Minibinder variants against UPF0102 protein HUU48_11065

The target is UPF0102 protein HUU48_11065 from Bacteroidota.

Target sequence: MAKHNTLGLRGEILAQRFLMGKGYNILATNWRLQKFELDIVAEYMNELVVVEVKTRSTRHFGDAQLMVSEKKQQHLVNGAQAYIEAYQIELPCRFDIISIYPNENNRVEHFENAFGPQW

Starting binder sequence: DDDDEDKKKIKKRLEDMVKSGHSPEDIVLYILYANAYLPTRSAFRILREIKKNAKGDPKTQERLRILKRILWKLMIILWQLKQAQ

Computed backbone of the complex, before any changes:
């Protein structure tokens, strides 16, 4: 099976389209620097928004932050810091989760400010 | 309405501290002190407006860039400490 036909890759494209439709300015996709990896980096309403994309068969009930492990959350926060330093970003940063449900006609769920520093 | 007046007072104080040349560290300390009345995200928005209005002042531009970097790093450190509990 070819890598570019996976549900994960299709989900990231759908998430990008969803965010653009809501007026987000996509700054980077699949951004990598050394060990760091960010699915989507966007700007919206004077905030830097780092979005983790999850493709799921069933809905998540409960706190959205439980969809991403604490270890993964730490890695993403450190990756966002690396992005901020590399591009000298001067916006506050928030962390969102987007879940895609292919079995529900590609329904998109967007959890704003799902984890990370909450000041 | 009283909360709005407190936010206006904090905004004015931040503007005055930047204009009078307070260090980034002093301004960060004030933001943390004022957090009971103004969320840190709102302080970032105010600082962005101040920086926009100071485009002809590279020293102020640099001070505000340093301030935002310090504040963001502090937010990360505090979040990491809460995670370790």
């Amino acid at each position: 099976m070819a890598k570019h036909n996976t549900l994960g890759l299709r989900g990231e494209i759908l998430a990008q389209r969803f965010l653009m439709g809501k007026g987000y300015n996509i700054l980077a996709t699949n951004w990598r620097l050394q060990k760091f990896e960010l699915d989507i980096v966007a700007e919206y309403m004077n905030e830097l928004v780092v979005v983790e994309v999850k493709t799921r068969s069933t809905r998540h009930f409960g706190d959205a932050q439980l969809m991403v492990s604490e270890k993964k959350q730490q890695h993403l926060v450190n990756g966002a810091q690396a992005y901020i330093e590399a591009y000298q970003i001067e916006l506050p940063c928030r962390f969102d989760i987007i879940s895609i449900y292919p079995n529900e006609n590609n329904r998109v769920e967007h959890f704003e400010n799902a984890f990370g520093p909450q000041w | 309405d009283d909360d709005d007046e407190d936010k206006k007072k904090i905004k004015k104080r931040l503007e005055d501290m930047v204009k009078s040349g307070h260090s980034p560290e002093d301004i960060v300390l004030y933001i943390l002190y004022a957090n009971a009345y103004l969320p840190t995200r709102s302080a970032f928005r105010i600082l962005r407006e101040i920086k926009k209005n100071a485009k002809g002042d590279p020293k102020t531009q640099e001070r505000l860039r340093i301030l935002k970097r310090i504040l963001w790093k502090l937010m990360i450190i505090l979040w990491q400490l809460k995670q370790a509990q």

All structures and effects on binding here are computed estimates, and none has been checked by experiment.

1. Mutating the starting binder with Met75→Val, Gln80→Ser and Gln83→Thr is predicted to weaken binding. Originally, Met75 rests against target Pro117 and Trp119, Gln80 hydrogen-bonds to target Gln74, and Gln83 only grazes the surface. The shorter replacements may lack the reach, but the variant has no reliable docked structure to show this. The starting design remains the parent, meaning the best design so far.

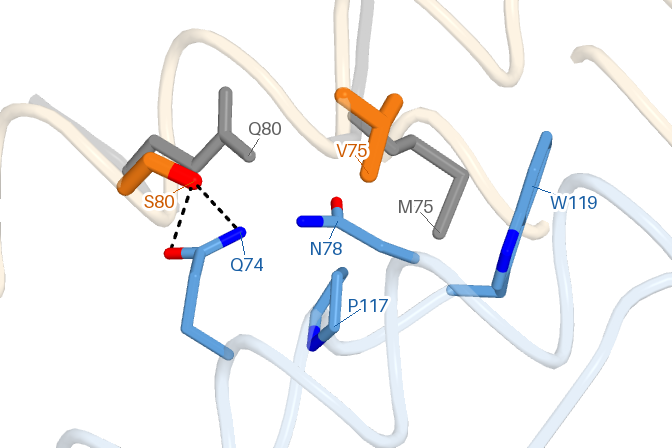
Met75→Val and Gln80→Ser near target Gln74, Asn78, Pro117 and Trp119, with old side chains gray, new ones orange and target residues blue. Dashes in these pictures mark polar contacts in a single prediction; the text goes by what most predictions agree on, which may be fewer bonds.

2. With Leu32→Gln, Arg65→Gly and Gln80→Phe, predicted binding is weaker. Leu32 offers a nonpolar contact to target Trp119, while Arg65 hardly reaches target Glu90. Phenylalanine cannot make Gln80's hydrogen bond, and glycine tends to loosen a helix. Any of these could matter, and the variant's placement is too uncertain to tell.

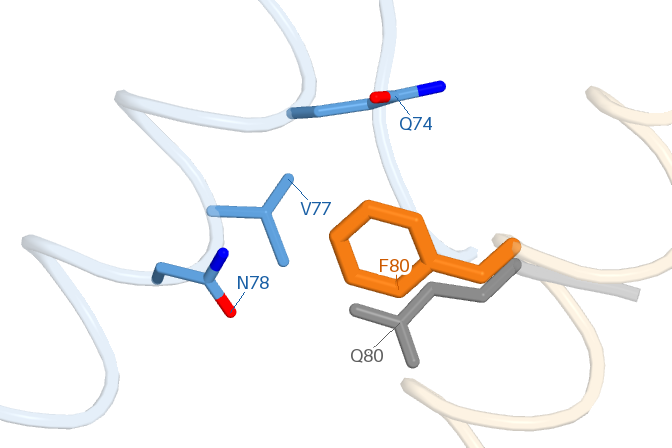
Gln80→Phe beside target Gln74, Val77 and Asn78.

3. Trp72→Tyr alone is expected to give a weaker binder. The tryptophan, on binder helix 4, covers a hydrophobic patch formed by target Ile84, Cys93, Phe95 and Pro117. A smaller ring may fill it less well in this parent, though no dependable complex emerges to confirm that.

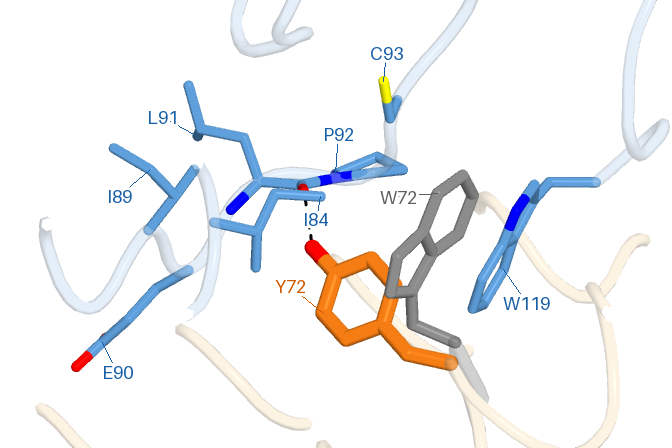
Trp72→Tyr with target Ile84, Ile89, Glu90, Leu91, Pro92, Cys93 and Trp119.

4. Phe44→Tyr leaves predicted binding about the same. This helix 3 ring keeps its contact with target Pro92 and now also meets target Leu91 and Trp119, while binder Arg69 gains a salt bridge to target Glu85. The extra contacts bring no clear benefit, so the parent keeps phenylalanine.

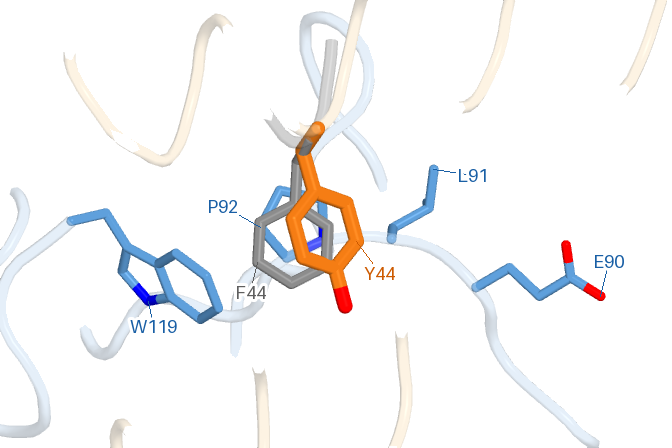
Phe44→Tyr next to target Glu90, Leu91, Pro92 and Trp119.

5. Thr40→Ser is predicted to strengthen binding greatly. Threonine, in helix 3, simply leans on Trp119, the last residue of the target sequence. Serine keeps that contact and adds hydrogen bonding to the tryptophan's backbone, including a backbone-to-backbone bond. Binder Leu38 also bonds to Trp119 through backbone, and binder Ile31 and Asn35 close in around it. Removing threonine's methyl group plausibly lets the target's tail settle more snugly. This variant becomes the parent.

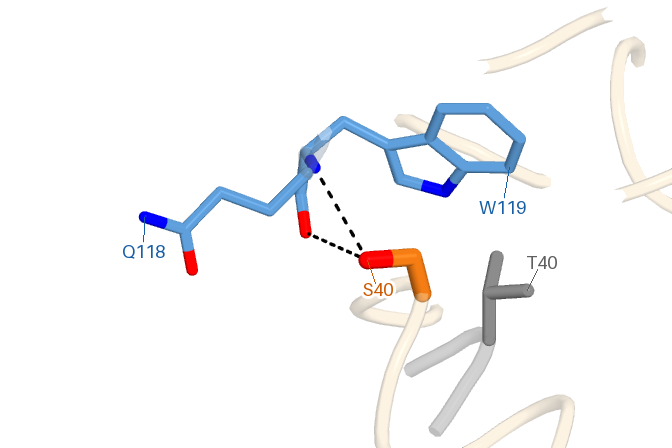
Thr40→Ser beside target Gln118 and Trp119.

6. Combining Asn35→Asp, Lys51→Ala and Arg69→Met makes predicted binding much weaker. The mutations put a negative charge against target Trp119, remove Lys51's salt bridge to target Glu90, and take away the group with which Arg69 hydrogen-bonds to target Gln88. Each also makes the binder less positive, which may suit this acidic stretch poorly. No trustworthy arrangement of the pair is found.

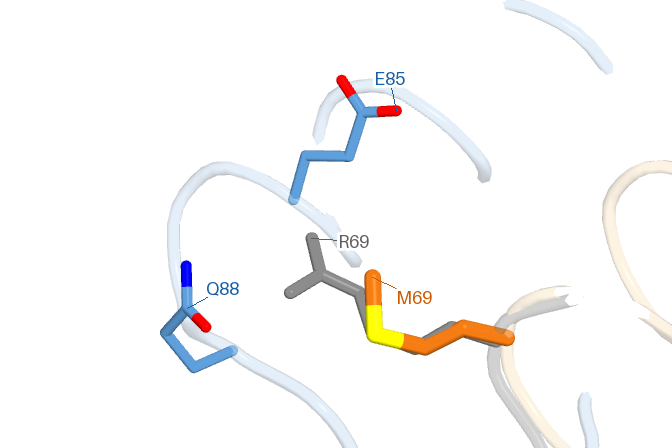
Arg69→Met near target Glu85 and Gln88.

7. The variant with Leu38→Val, Arg65→Met and Trp72→Leu is expected to be a much weaker binder, and its position on the target is unresolved. In the parent, Trp72 covers the hydrophobic patch and hydrogen-bonds to target Gln81. Leucine offers less surface and no side-chain donor. The other mutations may contribute, since Leu38 sits in the loop holding target Trp119 and Arg65 lies against target Glu90.

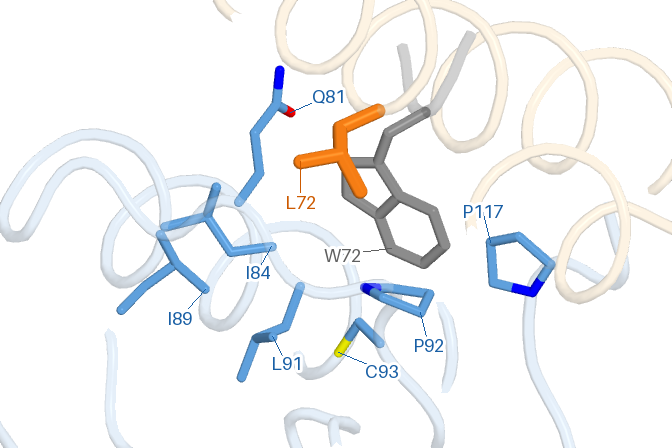
Trp72→Leu among target Gln81, Ile84, Ile89, Leu91, Pro92, Cys93 and Pro117.

8. Lys68→Pro, Met75→Glu and Ile76→Val together are predicted to strengthen binding. Pro68 trades a salt bridge with target Glu90 for simple contact. Glu75 keeps methionine's neighbors, target Pro117 and Trp119, and adds Gln118. Val76 stays on target Val77 but touches Pro117 instead of Gln81. Elsewhere, binder Arg41 bonds to the backbone of target Cys93 and no longer sits close to the like-charged target Arg94. Helix 4 may be seating better, though no single mutation can be credited. All three carry forward.

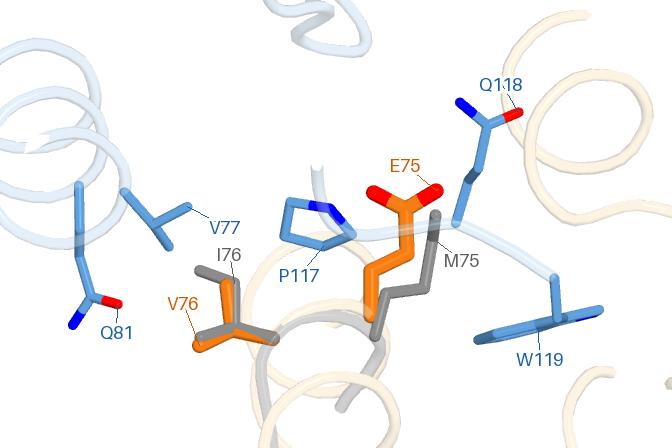
Met75→Glu and Ile76→Val with target Val77, Gln81, Pro117, Gln118 and Trp119.

9. Predicted binding is far weaker after Ile31→Val, Arg41→Met and Gln80→Met. Val31 no longer holds target Trp119, and Met41 loses arginine's hydrogen bonds to the backbone of target Cys93 and Pro117. Met80 lies against target Gln74 and Val77 without a hydrogen bond. The backbone bonds from binder Leu38 and Ser40 to Trp119 also vanish, suggesting that the grip on the tail has loosened.

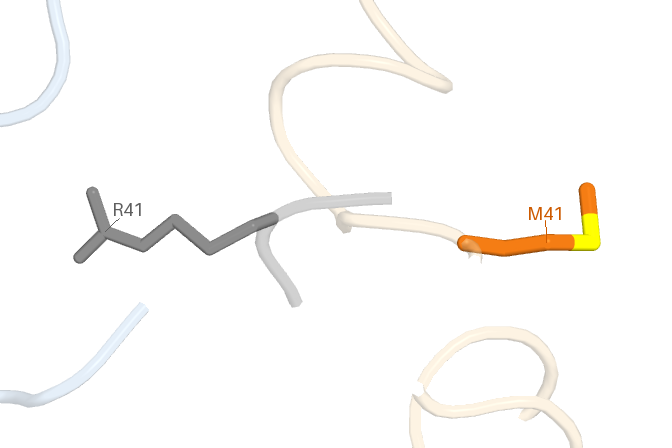
Arg41→Met, with the old binder superimposed on the new pose and no target residue near enough to draw.

10. Ser40→Tyr, Arg65→Glu and Lys73→Ala are predicted to weaken binding sharply, leaving no convincing bound structure. A bulky ring could crowd the spot where Ser40 meets target Trp119, consistent with serine's advantage over threonine. However, Ala73 also gives up a salt bridge to target Glu85, and Glu65 brings negative charge near target Glu90.

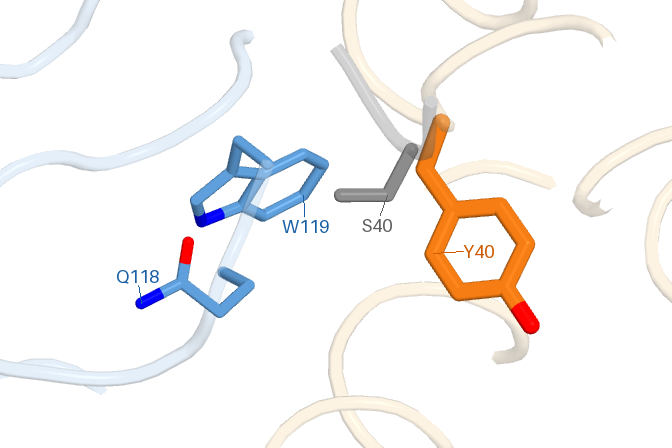
Ser40→Tyr against target Gln118 and Trp119.

11. With Trp72→Val, Glu75→Met and Gln83→Asn, the design is expected to be a far weaker binder, with no settled docking position. Valine is probably too small to replace a ring that spans target Val77, Gln81, Ile84, Cys93, Phe95 and Pro117. That makes it the leading suspect, since Met75 worked in earlier parents and Gln83 is only marginally involved.

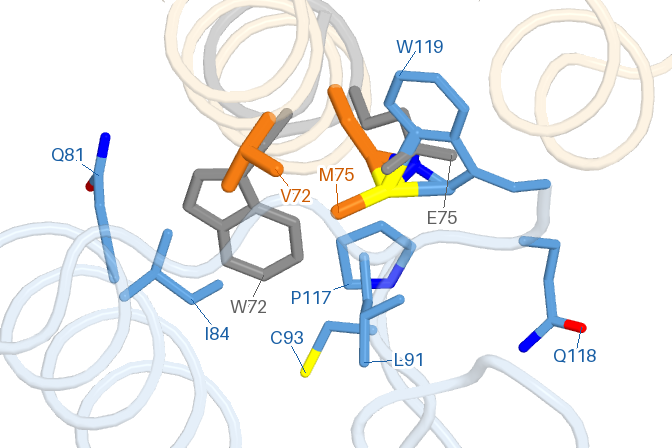
Trp72→Val and Glu75→Met with target Gln81, Ile84, Leu91, Cys93, Pro117, Gln118 and Trp119.

12. Phe44→Tyr, now on the current parent, again leaves predicted binding essentially unchanged. Either ring sits against target Leu91 and Pro92, and the hydroxyl finds no hydrogen-bond partner on the target. The parent stays as it is.

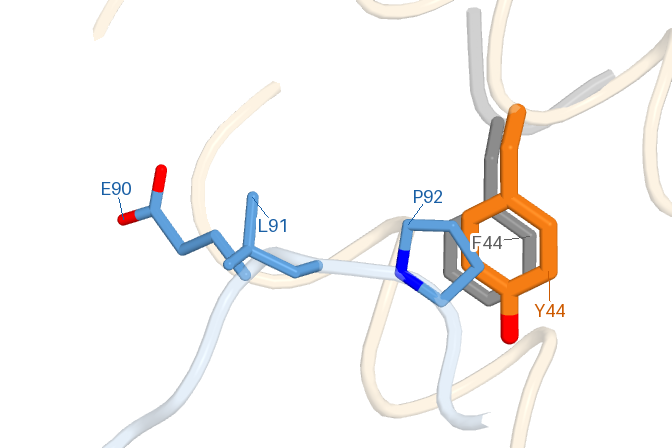
Phe44→Tyr alongside target Glu90, Leu91 and Pro92.

13. Arg41→Trp, Leu71→Ala and Val76→Ile make predicted binding much weaker. Tryptophan is unlikely to reproduce Arg41's reach to the backbone of target Cys93 and Pro117, and alanine strips away most of the side chain that Leu71 lays on target Trp119. Ile76 restores the starting residue beside target Val77. The modeled complex is too doubtful to separate these effects.

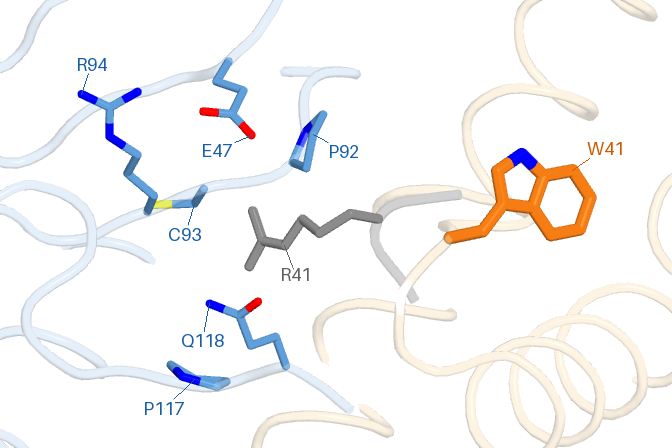
Arg41→Trp, with the variant overlaid on the parent's pose, near target Glu47, Pro92, Cys93, Arg94, Pro117 and Gln118.

14. Arg48→Gln, Arg65→Met and Leu78→Pro are expected to give a much weaker binder. In the parent, Arg48 touches target Asn46, Arg65 is peripheral, and Leu78 helps enclose target Trp119. Proline lacks a backbone NH and could kink helix 4 right beside binder Trp79, another major contact. That is an inference, as the variant cannot be placed with confidence.

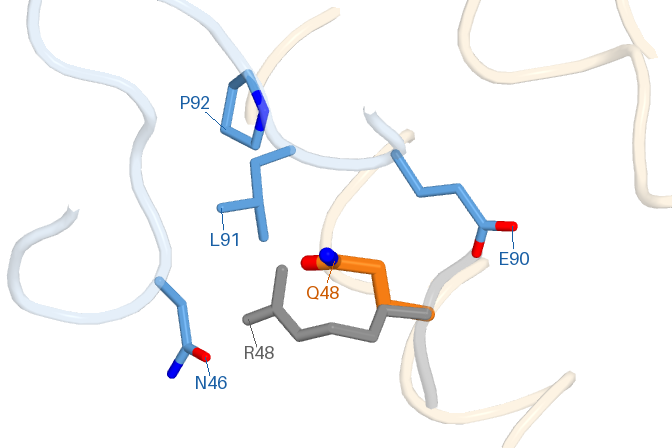
Arg48→Gln, with the variant overlaid on the parent's pose, near target Asn46, Glu90, Leu91 and Pro92.

15. With Phe44→Tyr, Trp72→Tyr and Gln83→Arg, predicted binding is stronger. Arg83 turns a glancing contact into hydrogen bonds with target Gln73 and the backbone of target Glu70. Tyr72 gives up target Phe95 but keeps most of the patch and hydrogen-bonds to the backbone of target Val77. Tyr44 keeps the same neighbors and was neutral alone, so the gain probably involves the other mutations. Tyr72 was unfavorable in variant 3, so either its new surroundings suit it or its companions compensate. This becomes the parent.

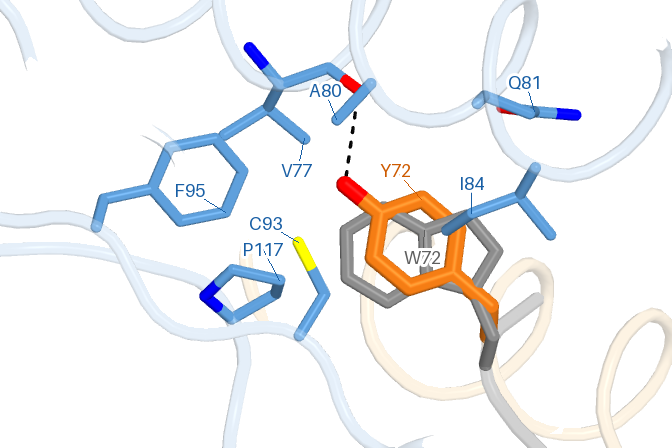
Trp72→Tyr among target Val77, Ala80, Gln81, Ile84, Cys93, Phe95 and Pro117.

16. Ile31→Thr, Arg69→Met and Leu74→Phe are predicted to weaken binding substantially. Neither Thr31 nor Phe74 maintains contact with target Trp119, and binder Leu78 loses it too, suggesting that this pocket is sensitive to side-chain shape. Met69 still touches target Glu85, but without arginine's salt bridge or its contacts with target Ile84 and Gln88.

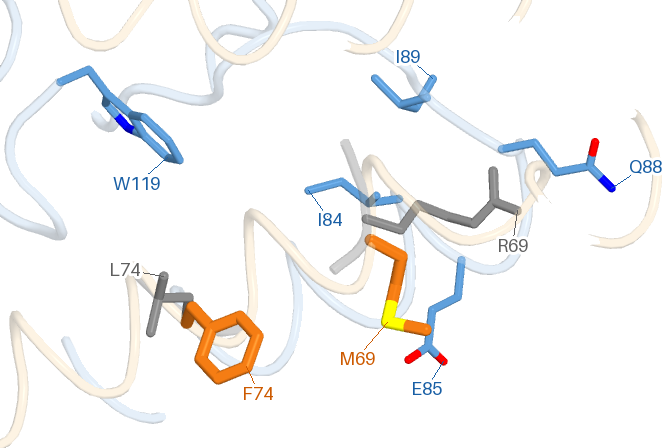
Arg69→Met and Leu74→Phe with target Ile84, Glu85, Gln88, Ile89 and Trp119.

17. The Pro39→Asn, Tyr72→Lys and Glu75→Lys variant is expected to be a far weaker binder, and no credible complex results. Lys72 replaces the ring on the hydrophobic patch with a flexible, charged chain, while Lys75 reverses the charge beside target Pro117, Gln118 and Trp119. Pro39 scarcely contacts the target, but it may help shape the loop between binder Leu38 and Ser40.

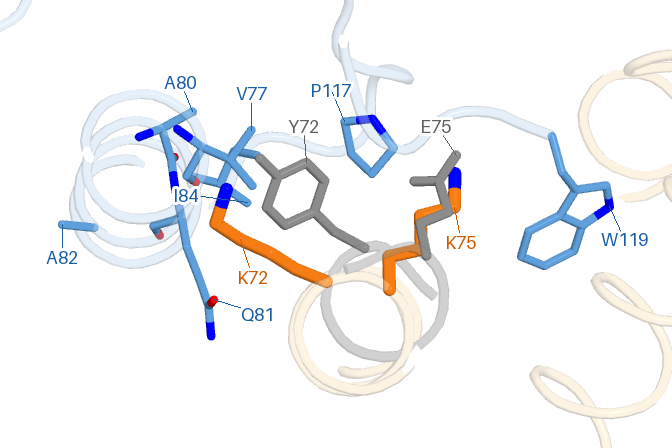
Tyr72→Lys and Glu75→Lys, with the variant overlaid on the parent's pose, near target Val77, Ala80, Gln81, Ala82, Ile84, Pro117 and Trp119.

18. After Leu38→Val, Arg69→Lys and Val76→Ile, predicted binding is much weaker. Val38 loses the backbone bond to target Trp119, and binder Ile31 also lets go of that residue. Lys69 hydrogen-bonds to target Gln88 but, despite its charge, does not keep the salt bridge to target Glu85. Ile76 shifts from target Pro117 back to Gln81. The losses are spread out, so the cause stays ambiguous.

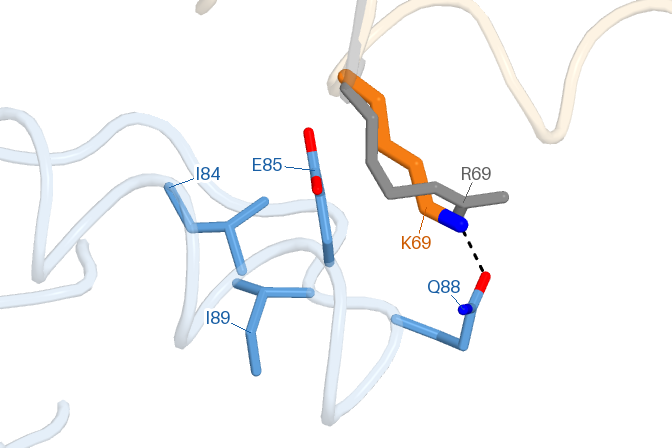
Arg69→Lys near target Ile84, Glu85, Gln88 and Ile89.

19. Leu38→Ile alone is predicted to weaken binding. The backbone bond to target Trp119 survives, although binder Leu74 loses contact with that residue, so the contacts explain little directly. Isoleucine, like valine, branches close to the backbone and may fit this loop less comfortably than leucine. The mutation is dropped.

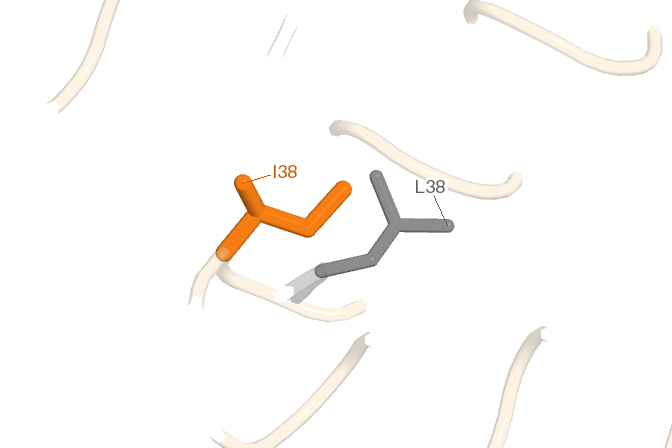
Leu38→Ile, with no target residue near enough to draw.

The best design is variant 15, which is expected to be a far stronger binder than the start. It carries Thr40→Ser, Phe44→Tyr, Lys68→Pro, Trp72→Tyr, Met75→Glu, Ile76→Val and Gln83→Arg.

Final binder sequence: DDDDEDKKKIKKRLEDMVKSGHSPEDIVLYILYANAYLPSRSAYRILREIKKNAKGDPKTQERLRILPRILYKLEVILWQLKRAQ

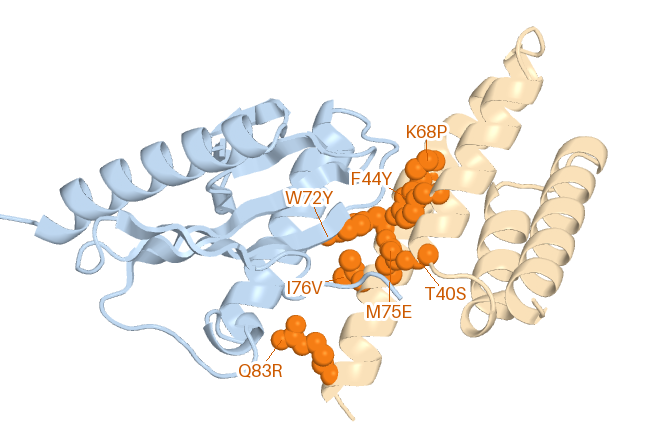
The final complex, with the target pale blue, the binder pale orange and side chains that differ from the start as orange spheres.

Above all, the predictions favor a close fit around target Trp119. Binder Ile31, Asn35, Leu71, Leu74, Glu75 and Leu78 surround it, while Leu38 and Ser40 hold it through backbone hydrogen bonds. The clearest single-mutation evidence supports a small serine at binder position 40 and leucine over isoleucine at 38.

Along helix 4, the favored binder has an aromatic ring at 72 for the patch around target Ile84, Cys93 and Pro117, with tryptophan or tyrosine depending on context. Binder Val76 and Trp79 cover target Val77 and Pro117, though Trp79 was never varied. On helix 3, either phenylalanine or tyrosine at 44 suits target Leu91 and Pro92.

At the edges, the best model uses long polar side chains: binder Lys51 for target Glu90, Arg69 and Lys73 for target Glu85, Gln80 for target Gln74, and Arg83 for target Glu70 and Gln73.

The predictions argue against bulk at binder position 40, nonaromatic residues at 72, proline at 78, replacing Arg41 or Arg69, and reshaping the pocket for target Trp119. Most of those warnings come from combined mutations, so they are less certain for any one position.